A glutamate at the start of a helix, with both its charged side chain and its backbone within a binder's reach, marks this site on Bcl-2-like protein 15 from Salamandroidea. Beside it lie a serine-bearing loop and a nonpolar patch of proline and valines.

Target sequence: MTHPTTFEKQTNEVVLALFNHSEKEQELNFRDLEPASAGEEEQEDDFDPYIVSSRLRAIGDQLDEDVRAEAQQFVQDPVNLVEGFSNVVDSLSHTWVVRNPDMTIEKAVLKVAVSLALCVFQLAPSMKEVVQSTLTDCLTSPSLSAFIEEQGGWMNVEI

Starting design, a 65-residue minibinder: SNEESYAELEEEAEIFISAIKVEEKKKRKLEAEGSPEAKEKVKRIERILDKLRTFLSRVLAKMAQ

Folding the sequences together gives this model.
């Protein structure tokens, strides 16, 4: 429980990249690649969190009016976001799947979670830390992690 | 530049400080009630407080840089 998996580390990096809108403050990332051991993560050589976050940001550009309406409820109180984010994601995702039968629930959850988080951040930038944490928790859920890993990981997930 | 300013970090810290104060007050009220339902709500508030304090600590660390 105290050691993150490779997927959990990658997901955190993707979420940080998603909400880090300036590379100018960031010193050059010398590929602070600190594989814990050379043997444990060789299968992730082509991972680039900025490529993945760019794909996810395109989801936010297709912002849904229902997502925007739900995001308004979170912008004043970080407790509402901590407690309510997952329930809103589940509710909207169910609605999306009912209206779009070709869409899997996992794909709907992924798109809704990213869209909602980006919308909350856009509306309330001072919620950055709670939005990043809440989205990371959602994306590392067992069902989403299995869905993404079955497609070959973050670099290969189709959205 | 688009980096977070000290003023923006102050706003973020104020959001978490205010939320922590509100949740601590709710917790004290529920502890005084003592019902089984109130005890479950206290456990939920403790988890929320742990997260809020973590967020505040991260913001304060950025402000110190």

All structures and binding effects described here are computed, and none has been measured.

The binder presents two helices. On the first, E12 meets the backbone of that glutamate, target E129, while I15, F16 and A19 gather around target P78. On the second, I48 rests against target V79 and E83, F55 covers target E129, V130 and S133, and R58 and K62 form salt bridges with E129. Residue numbers above 65 always belong to the target. Each step edits the parent sequence, meaning the best binder design so far, and is judged against it.

## Step 1: F16G

The predicted effect of F16G is strongly negative. The phenylalanine on helix 1 spans target P78, E129 and V130, and with glycine there the binder cannot be placed reliably. Losing nonpolar cover probably matters, and glycine may also loosen the helix.

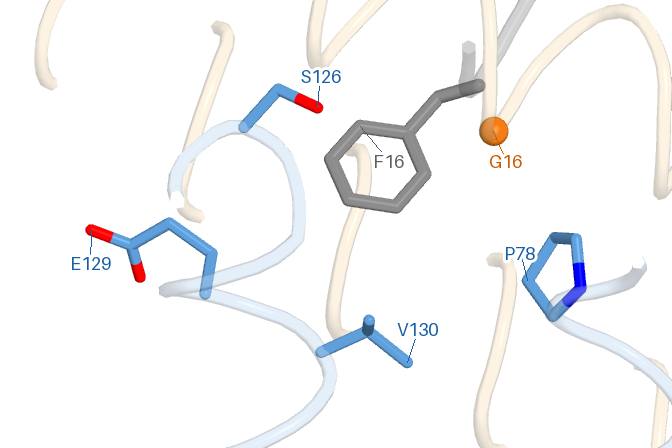
F16G beside target P78, S126, E129 and V130, with the old side chain gray, the new residue orange and the target's residues blue. Throughout, dashed lines are the polar contacts of just the one model drawn; the text goes by what most predictions agree on, which may be fewer bonds.

## Step 2: E12L

E12L comes out far behind in the prediction. Binder E12 lies against target S126 and hydrogen-bonds to the backbone of E129, despite the like charge nearby. Leucine's side chain cannot make that bond, which may be why the variant finds no dependable position on the target.

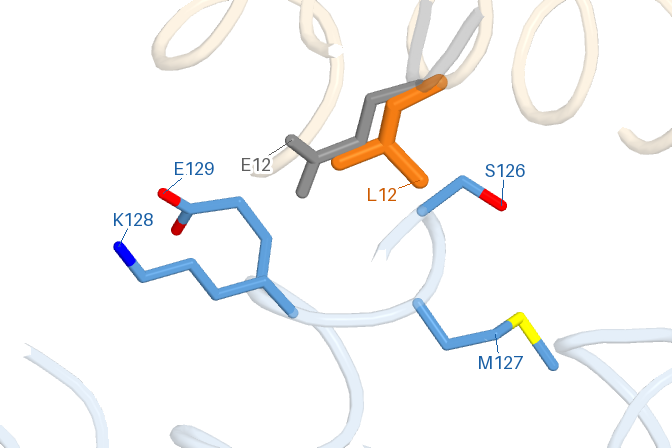
E12L laid onto the parent's pose, with target S126, M127, K128 and E129.

## Step 3: V22R

With V22R the design is more likely to bind, by the model. Valine at this helix 1 position has no lasting contact with the target, whereas the longer arginine reaches a salt bridge with target D77. That added charge pair plausibly explains the gain, and the edit enters the parent sequence.

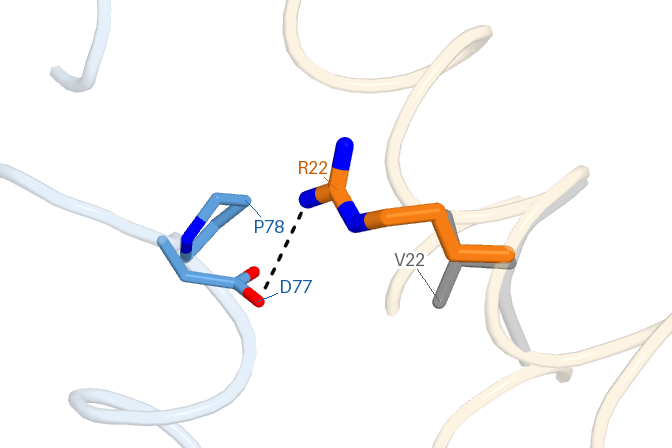
V22R with target D77 and P78.

## Step 4: S18N

S18N leaves the prediction about level and is not kept. Neither serine nor asparagine engages the target steadily from this spot on helix 1, so the exchange of small polar groups appears to matter little.

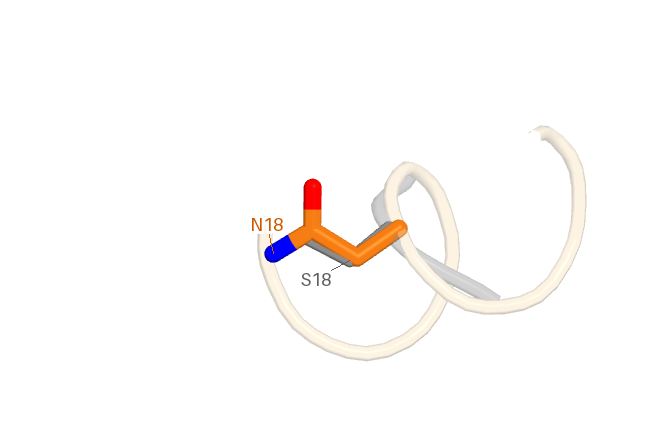
S18N, with no target residue close enough to be drawn.

## Step 5: F16L

F16L is superior by the score and is carried forward. Where phenylalanine touches target P78, E129 and V130, leucine keeps only V130. Elsewhere, binder R58 gains a hydrogen bond to target S133, and L52 eases away from P78. Taken with the glycine result, this suggests that position 16 needs a nonpolar side chain but accommodates leucine more comfortably than an aromatic ring.

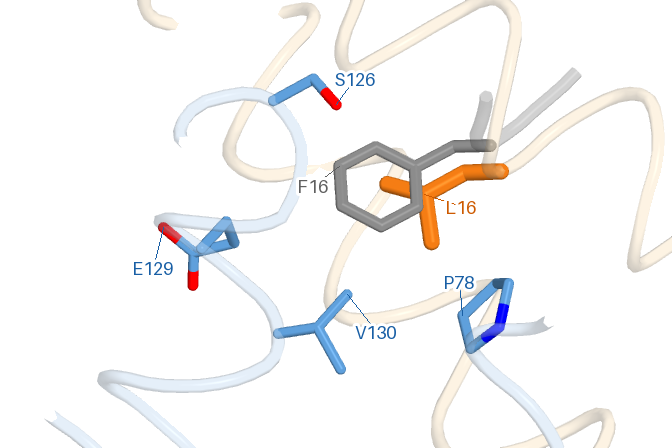
F16L among target P78, S126, E129 and V130.

## Step 6: E4M, E11Y, L52W, K62H

Together, E4M, E11Y, L52W and K62H make the design far less likely to bind, by the model. In the parent sequence, E4 touches target K128, E11 touches S126, L52 grazes P78, V79 and V82, and K62 pairs with E129. The variant has no trustworthy placement. Tryptophan or tyrosine could crowd the interface, but no single edit can be blamed.

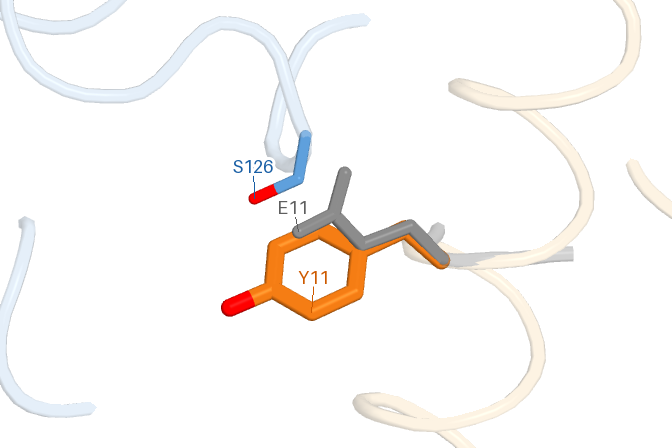
E11Y laid onto the parent's pose, next to target S126.

## Step 7: I48L

I48L comes out behind in the prediction. On helix 2, leucine keeps isoleucine's contacts with target V79 and E83 and adds V82. The contacts do not explain the loss, though the two side chains branch differently and may fit differently. Isoleucine stays.

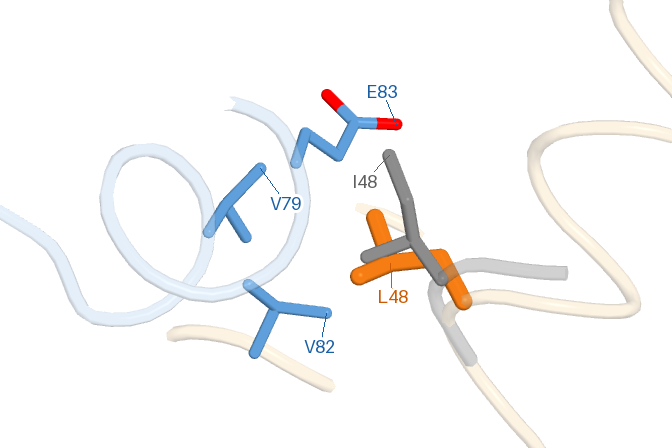
I48L against target V79, V82 and E83.

## Step 8: E8L

The predicted effect of E8L is roughly neutral, so the parent sequence stands. Leucine brings a previously idle helix 1 position against target P125 and S126. Binder E12 also gains contact with M127, E129 and the backbone of V130. These gains may be offset as binder E4, I15 and F55 lose touch with target K128, S126 and E129, respectively.

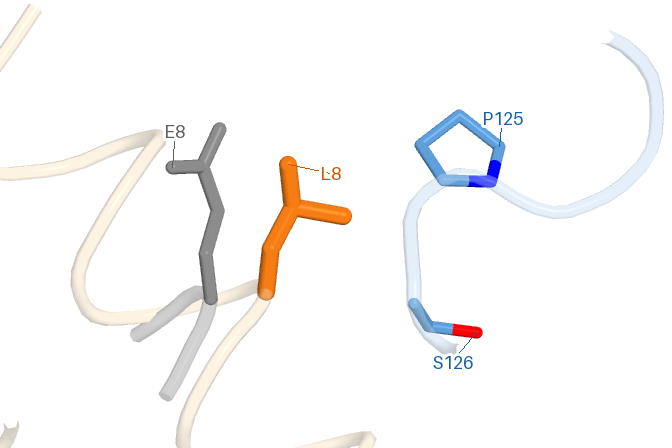
E8L near target P125 and S126.

## Step 9: R58V

R58V is inferior by the score. Valine on helix 2 still touches target E129 but gives up arginine's salt bridge to it and the hydrogen bond to S133. Binder E12 gains contacts, while I15 leaves target S126 and L16 leaves V130. The cost may lie in the lost polar bonds, the looser packing, or both.

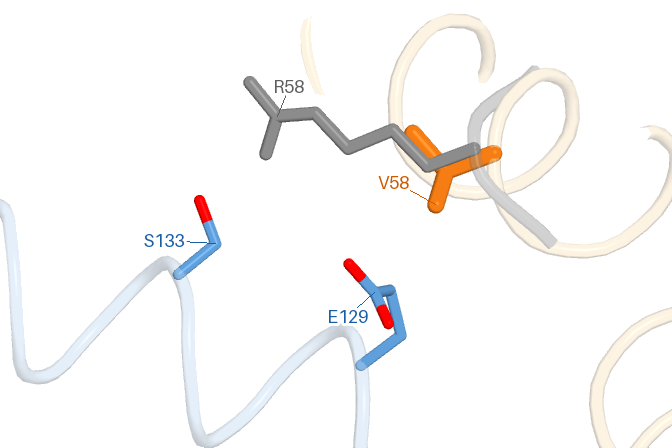
R58V with target E129 and S133.

## Step 10: N2D, E4Y, I15K, L52F

The combination of N2D, E4Y, I15K and L52F has a negative predicted effect. Binder position 2 loses a faint contact with target N20, Y4 adds a hydrogen bond to the backbone of P125, and F52 settles against P78, V79, V82 and V130. K15 hydrogen-bonds to target S126 but gives up isoleucine's contact with P78.

The binder also shifts, separating its L16 from V130 and its A19 from P78. Helix 1's reduced cover of the nonpolar patch is a possible cause, though the edits cannot be judged separately.

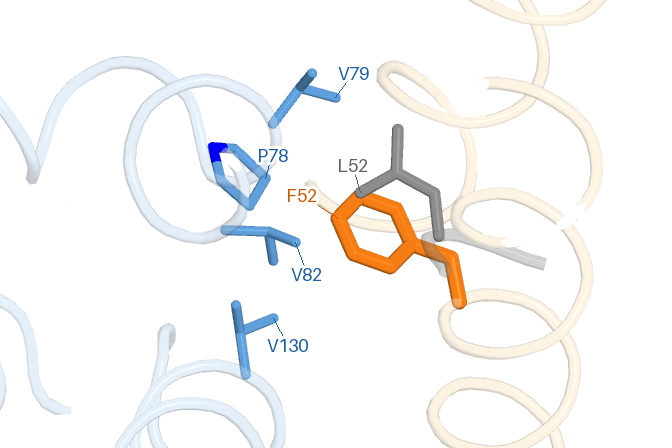
L52F among target P78, V79, V82 and V130.

## Step 11: F55A

F55A comes out about even in the prediction and is not adopted. Of the ring's contacts with target E129, V130 and S133, alanine retains only V130, and binder R58 loses its salt bridge to E129. Meanwhile, binder E11 gains a hydrogen bond to S126 and E12 meets M127 and E129. The ring seems dispensable, perhaps because helix 1 compensates.

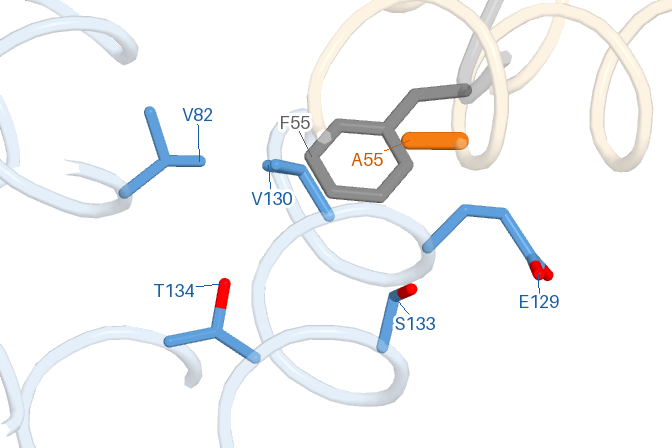
F55A with target V82, E129, V130, S133 and T134.

## Step 12: E8L, A19G, K43A, F55V

With E8L, A19G, K43A and F55V, the design comes out ahead in the prediction, and all four edits join the parent sequence. L8 lies against target P125 and S126, while G19 gives up P78 and only brushes V79. Position 43 has no steady contact before or after. V55 keeps target E129 and V130 but releases S133.

The binder shifts, bringing E11 into a hydrogen bond with target S126 and E12 against M127 and E129, while E4, I15 and R58 shed some contact. A smaller residue at 55 may help helix 1 settle along the loop. However, E8L alone is neutral and F55V is never tested alone, so the credit belongs to the group.

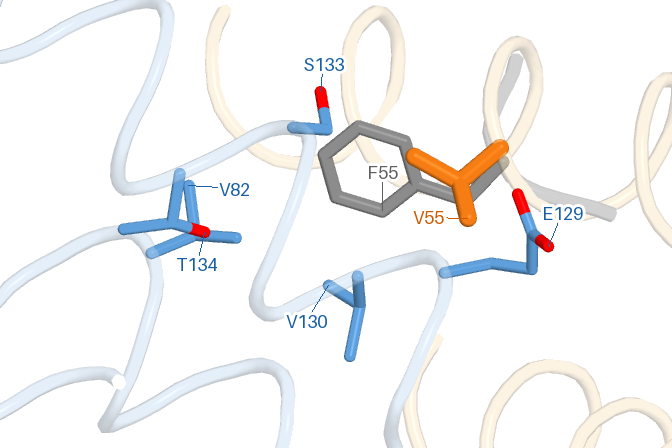
F55V with target V82, E129, V130, S133 and T134.

## Step 13: K62M

After K62M the design is about as likely to bind, by the model, and lysine stays. Near the end of helix 2, methionine preserves the contact with target E129 without the salt bridge. That charge pair apparently adds little, possibly because binder R58 offers another.

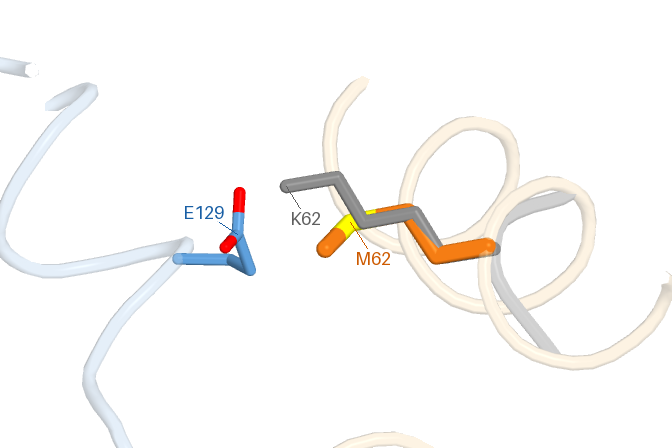
K62M beside target E129.

## Step 14: L16F

L16F, restoring the original residue, is far inferior by the score. Both side chains touch target P78 and V130, so the differences show elsewhere. Binder I15 loses target Q76, and K51 loses its bonds to S133 and D137, although L52 gains V82 and R58 bonds to S133. The ring's bulk may disturb the surrounding fit, in agreement with step 5.

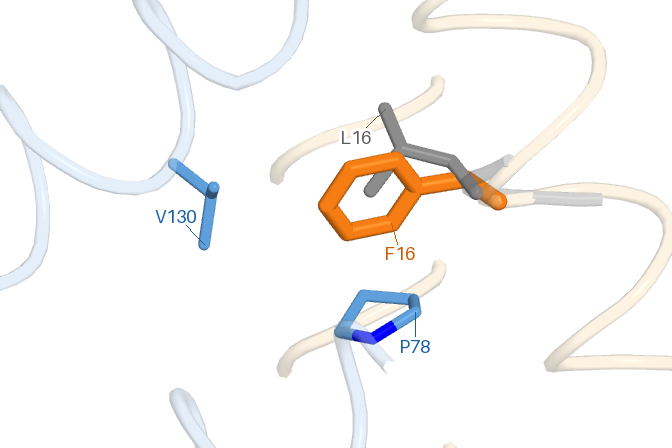
L16F against target P78 and V130.

## Step 15: E12I

For E12I, the predicted effect is strongly negative. Isoleucine still touches target S126 and M127 and lies against V130, but cannot reproduce glutamate's hydrogen bonds to the backbone of E129 and V130. Binder L8, E11 and I15 also lose contacts.

Backbone NH groups at the start of a helix lack partners within it, and a carboxylate caps them well. Such a role would explain why both nonpolar replacements at position 12 fare so poorly.

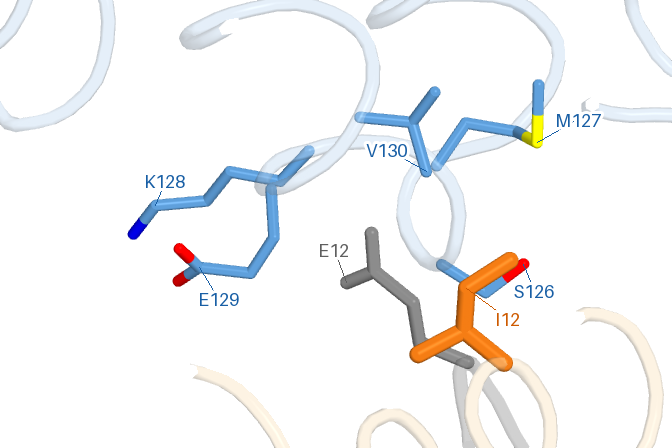
E12I with target S126, M127, K128, E129 and V130.

## Step 16: I15L, K25A, R58L, A61R

The set I15L, K25A, R58L and A61R roughly ties with the parent sequence by the score and is not kept. L15 preserves the contacts with target Q76 and P78, and positions 25 and 61 remain without steady partners. L58 loses the salt bridge and only skims E129. Arginine at 58 may therefore matter less here than in step 9, where it also bonds to S133, or the other edits may mask a cost.

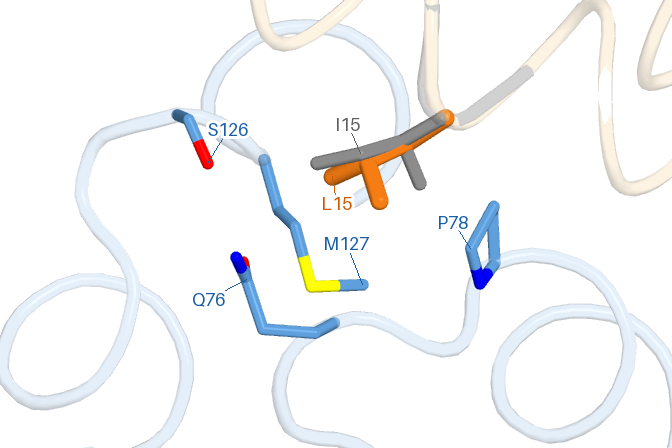
I15L near target Q76, P78, S126 and M127.

## Step 17: G19A

G19A makes no clear difference to the prediction, so glycine remains. Alanine regains target P78, but binder E11 loses its hydrogen bond to S126, I15 loses Q76 and L16 loses V130. The trade appears even, which suggests that glycine is not essential to the gain in step 12.

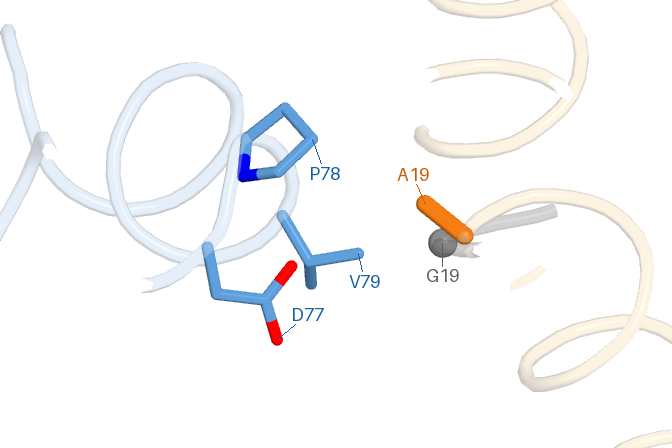
G19A with target D77, P78 and V79.

## The resulting design and the target's preferences

The best design is that of step 12, which comes out far ahead of the start in the prediction. It carries E8L, F16L, A19G, V22R, K43A and F55V.

Final sequence: SNEESYALLEEEAEILISGIKREEKKKRKLEAEGSPEAKEKVARIERILDKLRTVLSRVLAKMAQ

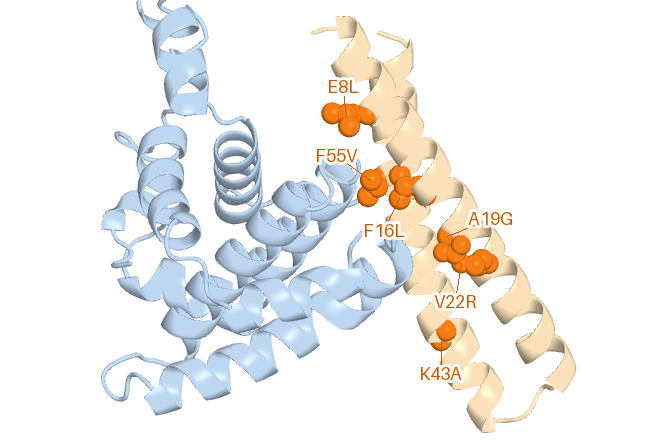
The whole final complex, with the target pale blue, the binder pale orange and the side chains that differ from the start as orange spheres.

Above all, the predictions favor glutamate at binder position 12, bonded to the backbone of target E129 and V130, and leucine at 16, against P78 and V130. Around these, they favor moderately sized aliphatic side chains: isoleucine or perhaps leucine at 15, isoleucine rather than leucine at 48, and leucine at 52. Position 55 tolerates a small nonpolar residue, and 19 accepts glycine or alanine. Binder L8 and E11 line the target's loop at S126, though neither shows a benefit in isolation.

Basic side chains suit the acidic rim, where binder K51 pairs with target D137, and R58 and K62 with E129. Their predicted value varies: valine at 58 is a setback, whereas the charge at 62 can be spared. Arginine at 22 helps when introduced, although its bridge to target D77 is not among the final contacts.

The predictions argue most strongly against nonpolar replacements at 12 and against glycine or phenylalanine at 16. Aromatic residues at 52 and lysine at 15 also warrant caution, though they appear only within groups of edits that fall behind.